# Designing a minibinder against formamidopyrimidine-DNA glycosylase

The target was bacterial formamidopyrimidine-DNA glycosylase.

Target sequence: MPELPEVETVRRGLALKISGRRILRAEFRRSDLRRPFPPALSARLDGALIGALSRRGKYILIELDADGLLLLHLGMSGRVTAGGGALPAAPHDHVMLTLDDGTVIRFNDPRRFGTLDYVKRGEEDRHPLLARLGPEPLERGFDGAYLAIKLAGKLTPIKAALLDQRIVAGLGNIYVCEALFRAQLSPRRLAASIGRGRAERLAAAIRSVLTEAIAAGGSSLRDYVQADGELGYFQHHWAVYGREGGPCPGCDCGVGVRRIVQSGRSTFFCSKRQR

Starting binder sequence: EFSEEKFDAALAEYKKARMALQKEVEENEDDEDDEEEIDKKYKEAFEKFLIKLKKAFGSATKIKANDNGGEVKEENGYKYFNSVDEVIDFLESQ

Folding the sequences together gives this model.
């Protein structure tokens, strides 16, 4: 599942290729993904001028001159690419947007868990998918002081709290595990027992791992590719994720990286380094 | 049946315990604390609050602590919570 670094990398790549272009034709090869597409979405896209692209958590927002924005979430298997129009549609290309320079934006989503929605300009903050999102971890509203307040009194394991998009937007299973490793915090530790000092380390670790992952073009696991179809490279820098039984890069304890299950997801950590 | 006096006393006792635990955590930020031991103390403080809450509302109150965190849930007529704040919000919505 794409997390903040992958979504930001895709946003940057798309912006370079599609900002300022006009949509000549929108082709919908299905009426739905997980849910039906909004009524008249094709009509809103036809002839629209693409403006700036922005990101909120794991969502991409594409400005249109038709007084709204296109809201995109990749889900688990979704890809969005911008390339030449000579290639035929692939089996799971559910939406194709042909631009005025011949570029074709392709929304490919085999499992159909993604979202493509229309948001009226000025109503972003009230949209159901955006309204409850916590702060961006790479912006000024997120720091150790904020995190300490949000974690206070919560008997939820810290990993679960960090996955809650209302506490901080954009983290998923990979980057939570990597951040907790850098912060030397056990994924089992209760959020309530994370004091100010530990919260400062965690906030710094989150910013550090996300910044590095964006610089590496994200992590390619199965389906994620950049907007030009190239792979990300951060998976080669994972300290613990997917490394059950391997040595801990932060100690020589002999125990190695452990794998446990928390809320149906794998958690990877070093039990000697992370407390 | 509801006793505001018992409820206020339970909440005051919980807040005092929570403040003491917060101080302990912050005094050991750079030390080797035992995260399992401190987490156990937080769980015990919440459990003690729930016991006293039951005395304030009577035996019909079906509220429990949520084991190992996770989603607020309802099973077998019991409602499970992850914090005292969640319990208070629930009770105020009734």
């Amino acid at each position: 599942m794409p997390e903040l670094p992958e979504v930001e990398t895709v946003r940057r790549g798309l912006a370079l290729k599609i900002s300022g272009r006009r949509i000549l034709r929108a082709e919908f090869r299905r009426s739905d993904l997980r849910r039906p597409f909004p009524p008249a979405l094709s009509a809103r896209l036809d002839g629209a001028l693409i403006g700036a692209l922005s990101r909120r958590g794991k969502y991409i927002l594409i400005e249109l001159d038709a007084d709204g924005l296109l809201l995109l979430h990749l889900g688990m298997s979704g890809r969005v690419t911008a390339g030449g129009g000579a290639l035929p549609a692939a089996p799971h290309d559910h939406v194709m947007l042909t631009l005025d320079d011949g570029t074709v934006i392709r929304f490919n989503d085999p499992r159909r868990f993604g979202t493509l929605d229309y948001v009226k300009r000025g109503e972003e903050d009230r949209h159901p998918l955006l309204a409850r999102l916590g702060p961006e971890p790479l912006e000024r509203g997120f720091d150790g002081a904020y995190l300490a307040i949000k974690l206070a009194g919560k008997l939820t394991p810290i990993k679960a709290a960090l996955l809650d998009q209302r506490i901080v937007a954009g983290l998923g299973n990979i980057y939570v595990c990597e951040a907790l490793f850098r912060a030397q915090l056990s994924p089992r530790r209760l959020a309530a027992s994370i004091g100010r000092g530990r919260a400062e380390r965690l906030a710094a670790a989150i910013r550090s791992v996300l910044t590095e992952a964006i610089a590496a073009g994200g992590s390619s696991l199965r389906d994620y590719v950049q907007a030009d179809g190239e792979l990300g490279y951060f998976q080669h820098h994972w300290a613990v994720y997917g490394r059950e039984g391997g040595p801990c890069p932060g100690c020589d304890c002999g125990v190695g990286v452990r794998r446990i299950v928390q809320s149906g997801r794998s958690t990877f950590f070093c039990s000697k380094r992370q407390r | 049946e509801f006793s505001e006096e018992k409820f206020d006393a339970a909440l005051a006792e919980y807040k005092k315990a929570r403040m003491a635990l917060q101080k302990e955590v912050e005094e050991n930020e750079d030390d080797e604390d035992d995260e399992e031991e401190i987490d156990k103390k937080y769980k015990e403080a919440f459990e003690k609050f729930l016991i006293k809450l039951k005395k304030a509302f009577g035996s019909a109150t079906k509220i429990k602590a949520n084991d190992n965190g996770g989603e607020v849930k309802e099973e077998n007529g019991y409602k499970y919570f992850n914090s005292v704040d969640e319990v208070i919000d629930f009770l105020e919505s009734q």

Nothing here rests on binding measurements; every structure and every effect is a prediction.

## Trial 1: V25A, I38V and F46N

The starting binder served as the first working design. Its Val25, in helix 1, and Ile38, in helix 2, both rested against target Ser193, while Phe46, also in helix 2, lay against target Leu155. Binding with V25A, I38V and F46N was predicted to worsen sharply, and they were discarded.

The variant could not be placed reliably on the target. All three replacements removed nonpolar bulk, which probably undermined the packing, though their separate effects were unknown.

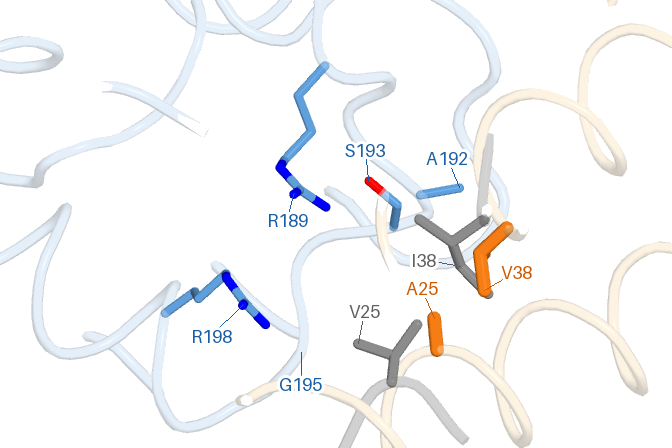
V25A and I38V near target Arg189, Ser193 and Arg198, with old side chains in gray, new ones in orange and target residues in blue. These views use one predicted model apiece and draw its polar contacts as dashes; the description keeps to bonds found in a majority of the models.

## Trial 2: E29W, K43R and N82E

Binder Glu29, in a loop, hydrogen-bonded to the target backbone from Arg196 to Arg198 and formed a salt bridge with Arg198. Lys43 in helix 2 touched target Leu190, and the binder's loop residue Asn82 made a backbone-to-backbone hydrogen bond with target Leu155. With E29W, K43R and N82E, predicted affinity fell far below that of the working design, which was kept.

Again no dependable pose emerged. Tryptophan could not reproduce the carboxylate's interactions, but either of the other replacements might also have contributed.

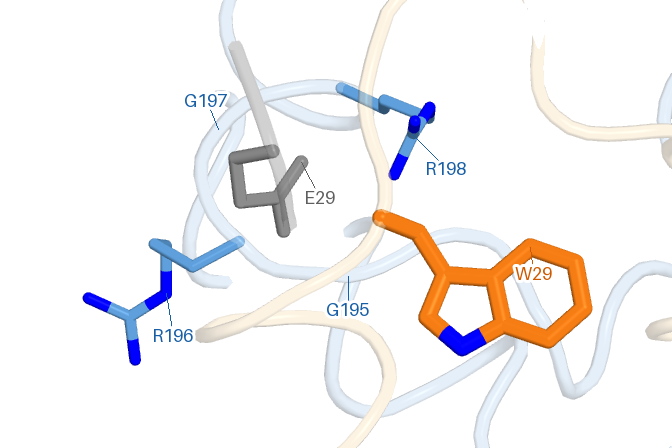
E29W beside target Gly195, Arg196, Gly197 and Arg198, with the variant laid onto the earlier design's pose.

## Trial 3: D39N

Asp39, in binder helix 2, lay against target Arg189 and Leu190 and hydrogen-bonded to Ser193 and the Leu190 backbone. D39N was predicted to improve binding, and it entered the working design.

Asn39 still touched target Leu190 and now hydrogen-bonded to the backbone of both Arg188 and Leu190. Binder Tyr42 gained contact with target Leu155, and binder Glu35 a hydrogen bond to target Ser186, although some packing at Gly195 and Arg275 was lost. An amide can both donate and accept hydrogen bonds, which may have suited this exposed backbone better than a carboxylate that only accepts them.

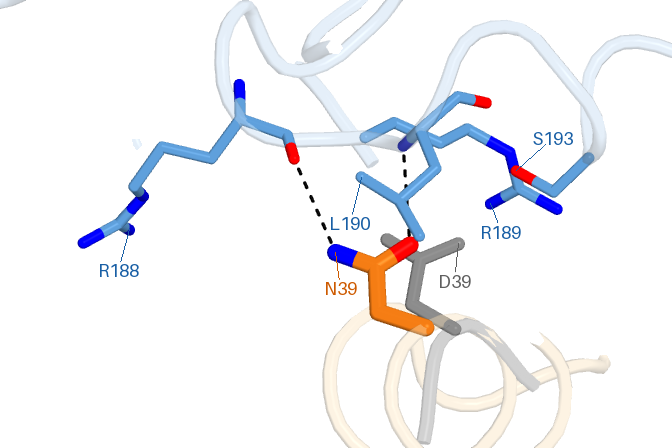
D39N with target Arg188, Arg189, Leu190 and Ser193.

## Trial 4: I38Y

Ile38, in binder helix 2, sat against target Ser193. The predicted binding outcome for I38Y, compared with the working design, was a loss, so isoleucine stayed.

Tyr38 only grazed target Arg189 and Ser193, and binder Tyr42 lost its contact with target Leu155. The larger ring apparently fitted poorly where a compact, branched side chain had served.

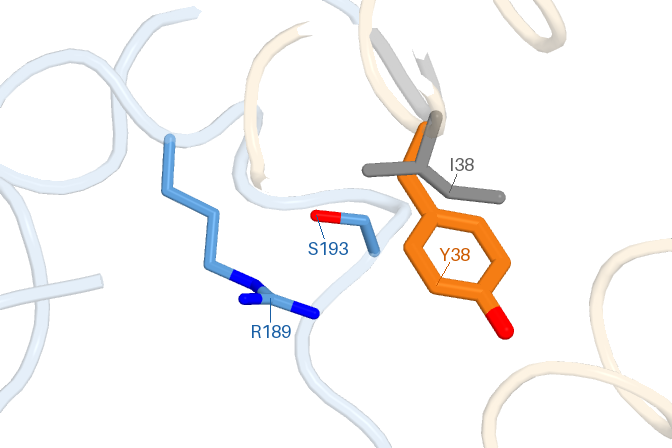
I38Y near target Arg189 and Ser193.

## Trial 5: V25R

Val25, in binder helix 1, also touched target Ser193. The V25R variant was expected to bind much more weakly than the working design and was dropped.

The prediction gave no trustworthy arrangement of the complex. A long, positive side chain had replaced a small nonpolar one near target Arg189 and Arg198, so crowding and charge repulsion were both plausible causes.

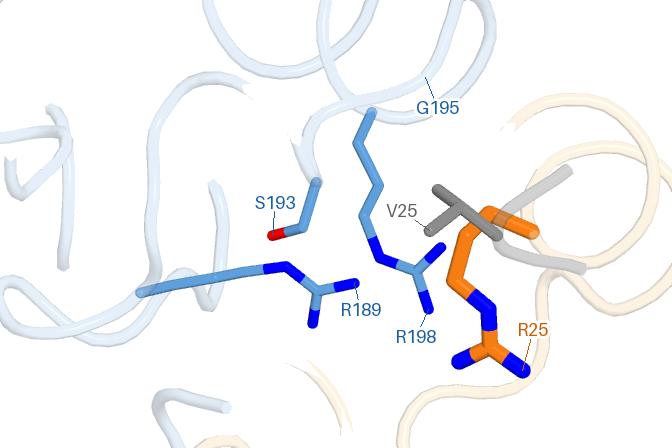
V25R near target Arg189, Ser193, Gly195 and Arg198.

## Trial 6: D31E, N68K and V72P

These replacements all lay in binder loops. Asp31 formed salt bridges with target Arg198 and Arg201, Asn68 brushed target Pro157 and Ser263, and Val72 had no lasting contact. Predicted binding of the variant with D31E, N68K and V72P roughly paralleled that of the working design, which stayed unchanged.

Glu31 lost the salt bridges and only skimmed target Arg198, while Lys68 and Pro72 had little or no contact. New interactions nearby may have compensated, including a salt bridge from binder Glu32 to target Arg275 and a hydrogen bond from the binder's Val25 backbone to target Arg198.

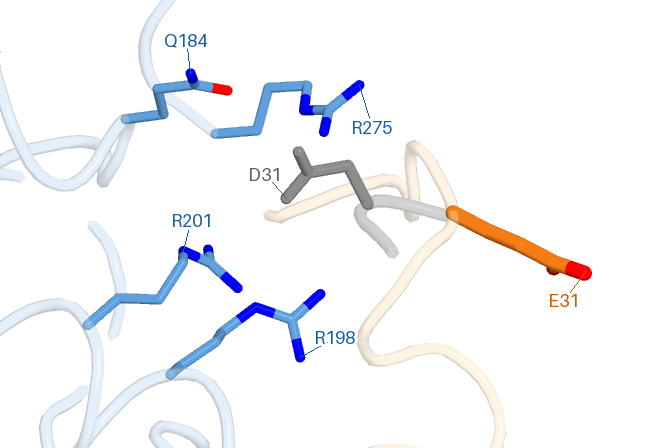
D31E with target Gln184, Arg198, Arg201 and Arg275.

## Trial 7: D33S

The binder's loop residue Asp33 formed salt bridges with target Arg189 and Arg198. Binding with D33S was predicted to hold about level, and the working design kept aspartate.

Ser33 made only a faint contact with target Arg275, so these salt bridges appeared dispensable. Exposed charge pairs often contribute little because water competes for both partners, and this loop had other acidic residues to offer.

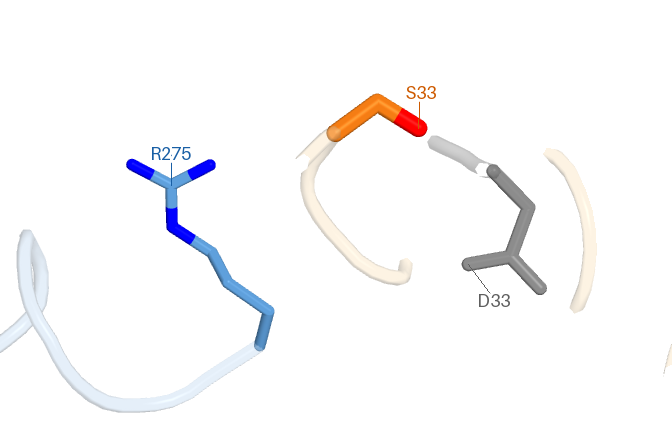
D33S near target Arg275, with the old binder laid onto the new pose.

## Trial 8: R18A and N82S

Arg18, in binder helix 1, lightly touched target Ala152 and Gly153. Binder Asn82 made its backbone bond to target Leu155 and now also leaned on Thr156. Predicted affinity with R18A and N82S diminished relative to the working design, and neither was kept.

Ala18 had no persistent contact, and Ser82 retained the backbone bond but no longer lay against target Thr156. Both side chains had shrunk, so reduced coverage of this target loop was a reasonable explanation, with the responsible position unresolved.

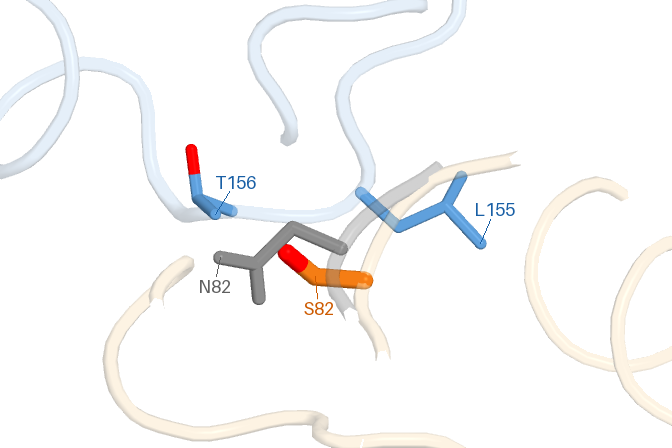
N82S beside target Leu155 and Thr156.

## Trial 9: D31E, D33A and N82L

Binder Asp31 and Asp33 paired with target Arg189, Arg198 and Arg201 between them, while binder Asn82 met target Leu155 and Thr156. Together, D31E, D33A and N82L were predicted to impair binding severely, and they were set aside.

Glu31 and Ala33 had no stable contacts, and Leu82 kept only the backbone bond. Binder Val25 and Ile38 also came away from target Ser193. Changes at positions 31 and 33 had been tolerated in separate trials, so losing both sets of salt bridges may have been too much, although an effect of alanine or leucine itself could not be excluded.

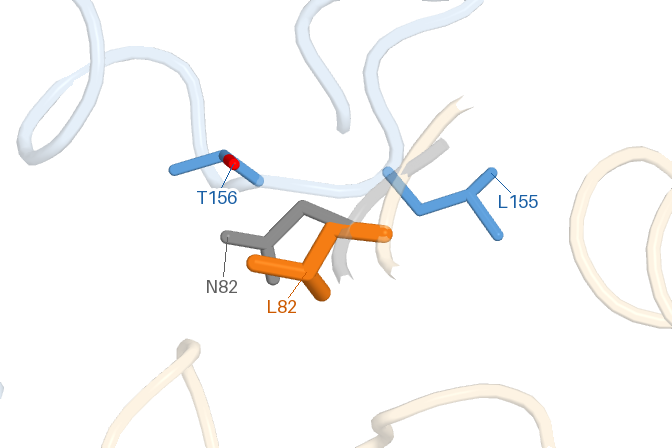
N82L beside target Leu155 and Thr156.

## Trial 10: D33M and E71Q

Binder Asp33 paired with target Arg189 and Arg198, whereas Glu71, in another binder loop, made no regular contact. Against the working design, the computed binding outcome for D33M and E71Q was a loss, and both were discarded.

Met33 only brushed those arginines, and Gln71 stayed clear of the target. Binder Glu29 lost its hydrogen bond to the target's Gly197 backbone, and binder Tyr42 left target Leu155. Since serine had been tolerated at position 33, the missing charge alone was an unlikely explanation. Methionine's nonpolar bulk may have disturbed the loop, or E71Q may have acted indirectly.

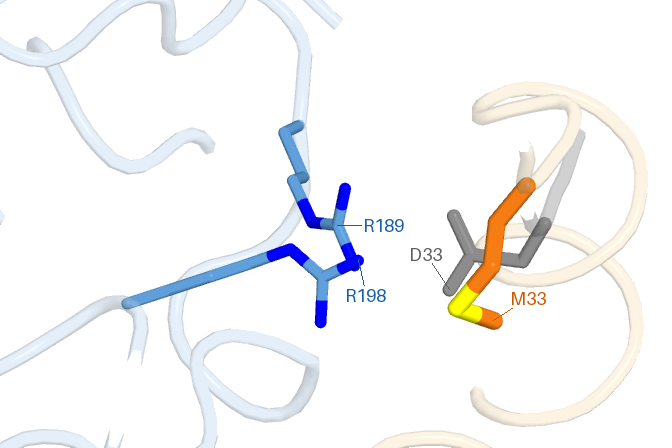
D33M near target Arg189 and Arg198.

## Trial 11: S83D and V84A

The binder's loop residue Ser83 lay at the edge of contact with target Gly153 and Lys154, and Val84, in helix 3, did not consistently touch the target. The variant with S83D and V84A was expected to bind more strongly than the working design, and both replacements were carried forward.

Asp83 formed a salt bridge with target Lys154, and neighboring binder Asn82 gained packing against target Leu155. Ala84 remained out of contact. The new charge pair offered the simplest explanation, but the aspartate was never tested alone.

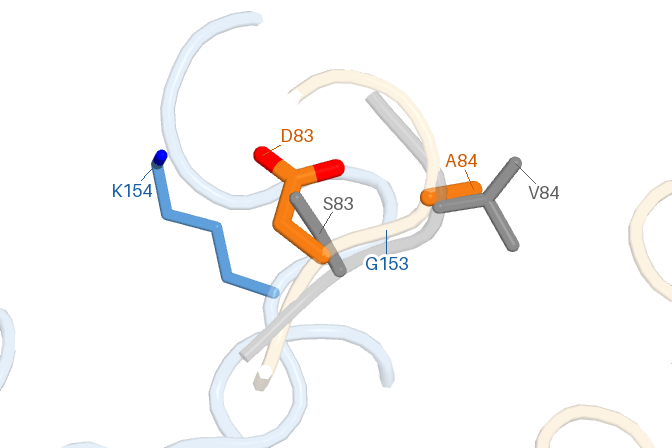
S83D and V84A near target Gly153 and Lys154.

## Trial 12: R18Y, E35F and E92K

Binder Arg18 brushed target Ala152 and Gly153. Glu35, in helix 2, hydrogen-bonded to target Ser186 and formed a salt bridge with Arg188, while Glu92, in helix 3, had no steady partner. In predicted binding, the variant with R18Y, E35F and E92K outperformed the working design and took its place.

Tyr18 lay against target Gly153 and hydrogen-bonded to its backbone. Phe35 nestled against target Ser186, Arg188, Arg189 and Arg275, and Lys92 stayed out of contact. Binder Glu36 took over the pairing with target Arg188, while binder Glu29 lost its hold on Gly197 and Arg198 of the target. Aromatic rings can cover the flat surface at a glycine and stack against arginine side chains, so either ring, or both, may have helped.

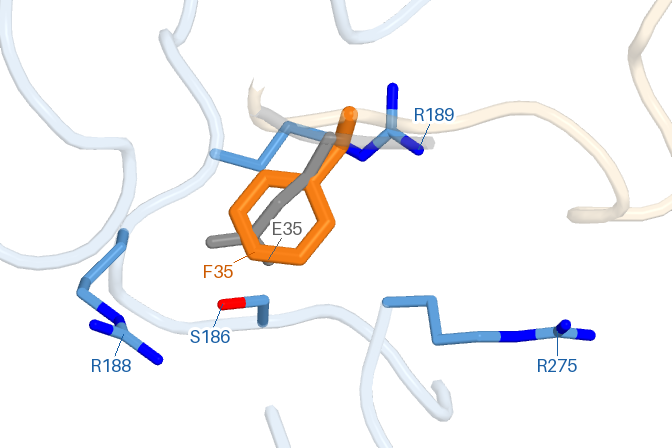
E35F among target Ser186, Arg188, Arg189 and Arg275.

## Trial 13: Y18H, E29R and E36N

Binder Tyr18 touched and hydrogen-bonded to target Gly153. Binder Glu29 now only skirted target Gly197, Arg198 and Arg201, and Glu36, in helix 2, paired with target Arg188. Binding with Y18H, E29R and E36N was predicted to worsen, so the working design stood.

His18 kept the packing but lost the hydrogen bond, perhaps because it was too short. Asn36 lost the salt bridge, and Arg29 placed a positive charge near target Arg198. Any of these could have outweighed the new contacts made by binder Val25 and Glu26.

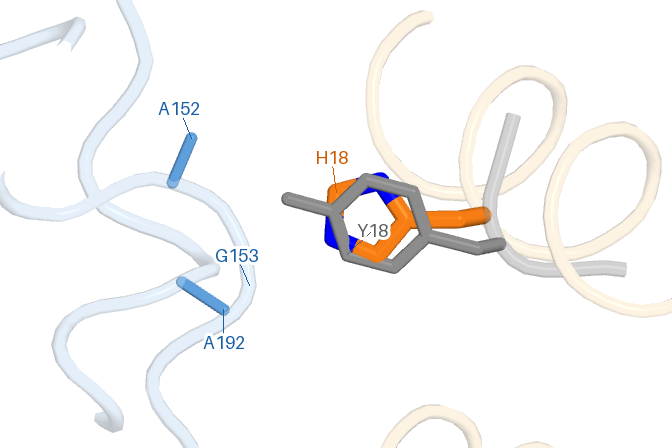
Y18H near target Ala152, Gly153 and Ala192.

## Trial 14: E5K, F35E and N39D

Glu5, in binder helix 1, had no lasting target contact. Binder Phe35 sat among the target's arginines, and Asn39 bonded to the backbone of target Arg188 and Leu190. With E5K, F35E and N39D, computed affinity dropped below that of the working design, and none was adopted.

Lys5 remained out of contact. Glu35 formed a salt bridge with target Arg275 but no longer covered Ser186 or Arg188, and Asp39 returned to its original contacts. Binder Glu36 also lost its pairing with target Arg188. The result agreed with trial 3 and suggested that added negative charge did not automatically suit this basic surface.

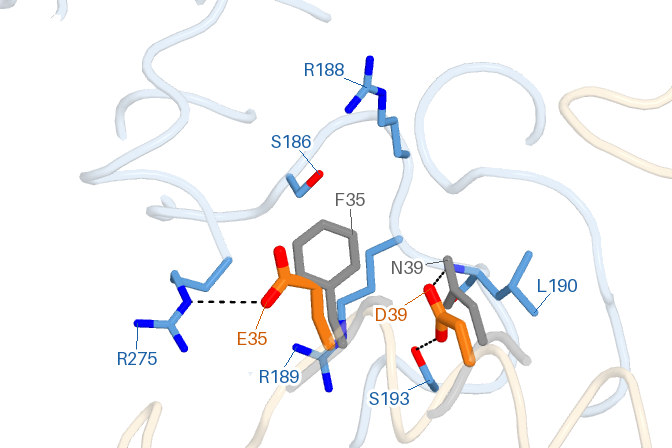
N39D and F35E with target Ser186, Arg188, Arg189, Leu190, Ser193 and Arg275.

## Trial 15: E32D and I88K

Neither Glu32, in the binder's acidic loop, nor Ile88, in helix 3, touched the target consistently. E32D with I88K was expected to impair binding, and the pair was dropped.

Asp32 gained a salt bridge with target Arg275 and binder Tyr42 a hydrogen bond to the target's Ala192 backbone, while binder Asn82 lost its packing on target Leu155. These contacts did not readily explain the result. Lys88 stayed off the target but might have unsettled the binder's own fold.

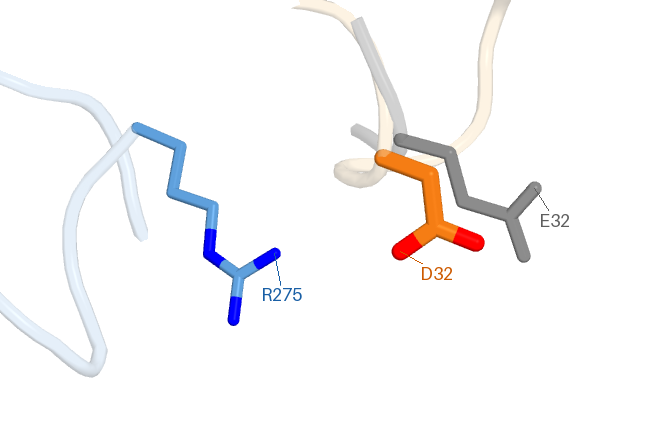
E32D beside target Arg275.

## Trial 16: E29L, N39K and Y42F

Binder Glu29 had only marginal contacts around target Arg198, and Asn39 bonded to the backbone of target Arg188 and Leu190. Tyr42, in binder helix 2, lay across target Leu155, Ala192 and Ser193. The modelled binding outcome for E29L, N39K and Y42F was a large loss against the working design, which was retained.

Leu29 made little contact, Lys39 touched target Leu190 without the backbone bonds, and Phe42 traded target Leu155 for Leu190. The binder's acidic loop also changed partners, with Asp31 losing target Arg201 and Arg275. Lysine's charge and lost hydrogen bonds made it a plausible cause, but it was not tested separately.

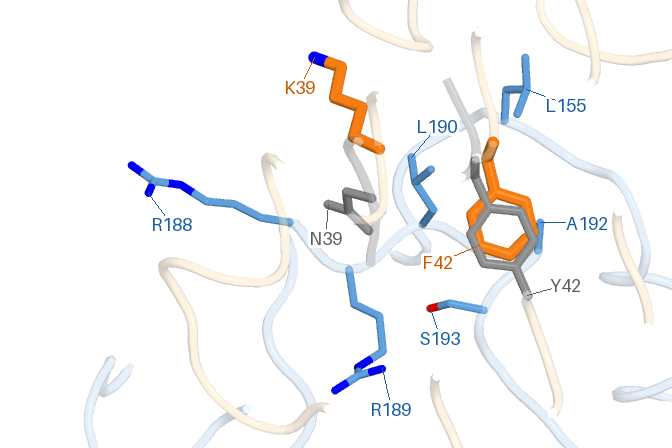
Y42F and N39K with target Leu155, Arg188, Arg189, Leu190, Ala192 and Ser193.

## Trial 17: N82H

Binder Asn82 rested against target Leu155 and shared a backbone hydrogen bond with it. The N82H variant was expected to bind on a par with the working design, so asparagine stayed.

His82 preserved both interactions and also touched target Thr156, while the binder's Asp31 backbone lost a hydrogen bond to target Arg275. The bond at position 82 involved only main-chain atoms, which probably allowed some freedom in the side chain.

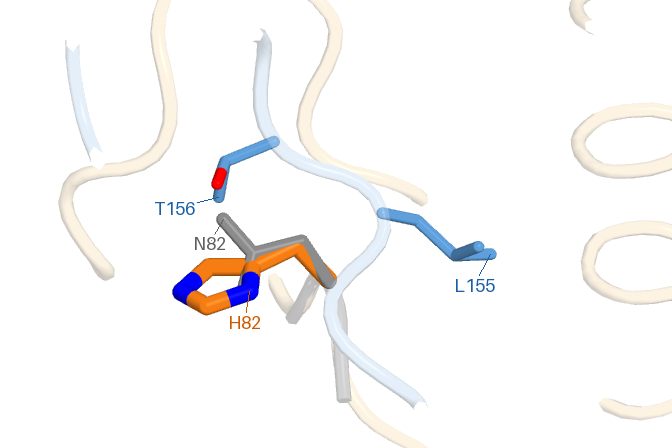
N82H beside target Leu155 and Thr156.

## The final design

The best design was the one from trial 12, carrying R18Y, E35F, D39N, S83D, V84A and E92K. Its interface was modelled with confidence, and its predicted binding was far better than that of the starting binder.

Final binder sequence: EFSEEKFDAALAEYKKAYMALQKEVEENEDDEDDFEEINKKYKEAFEKFLIKLKKAFGSATKIKANDNGGEVKEENGYKYFNDADEVIDFLKSQ

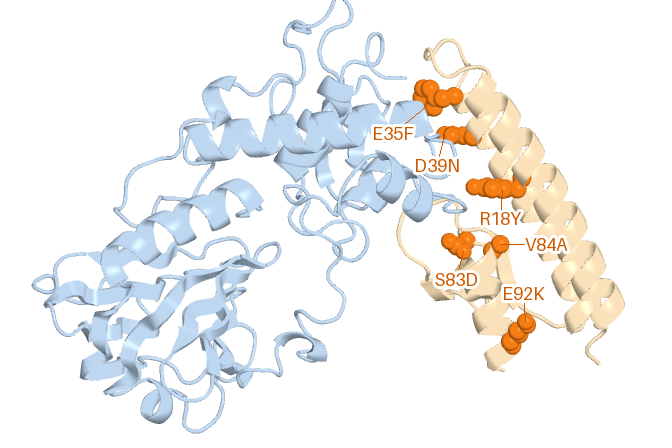
The whole final complex, with the target in pale blue, the binder in pale orange and side chains that differ from the start as orange spheres.

## What this target wants from a binder

Along the target's Arg188 to Ser193 loop, the predictions favored a neutral amide at binder position 39 to hydrogen-bond with the backbone, and compact nonpolar residues, Val25 and Ile38, near Ser193. These preferences had the clearest support, since each position was tested by a single replacement. The best design also placed Phe35 among the target's arginines and Lys43 against target Leu190.

At the target's Gly153 to Leu155 loop, the predictions favored binder Tyr18 against Gly153, Asp83 opposite Lys154, and the rings of Tyr42 and Phe46 against Leu155, although none was tested alone. Position 82 supplied a backbone hydrogen bond, with asparagine or histidine serving about equally well.

The predictions also favored keeping acidic residues at binder positions 31, 33 and 36 facing the target's arginines, though individual salt bridges could be spared. They argued against arginine at position 25, tyrosine at 38 and aspartate at 39. More tentatively, they disfavored shrinking several nonpolar contacts together, changing both loop aspartates at once, and bringing further positive charge toward the target's arginine-rich surface.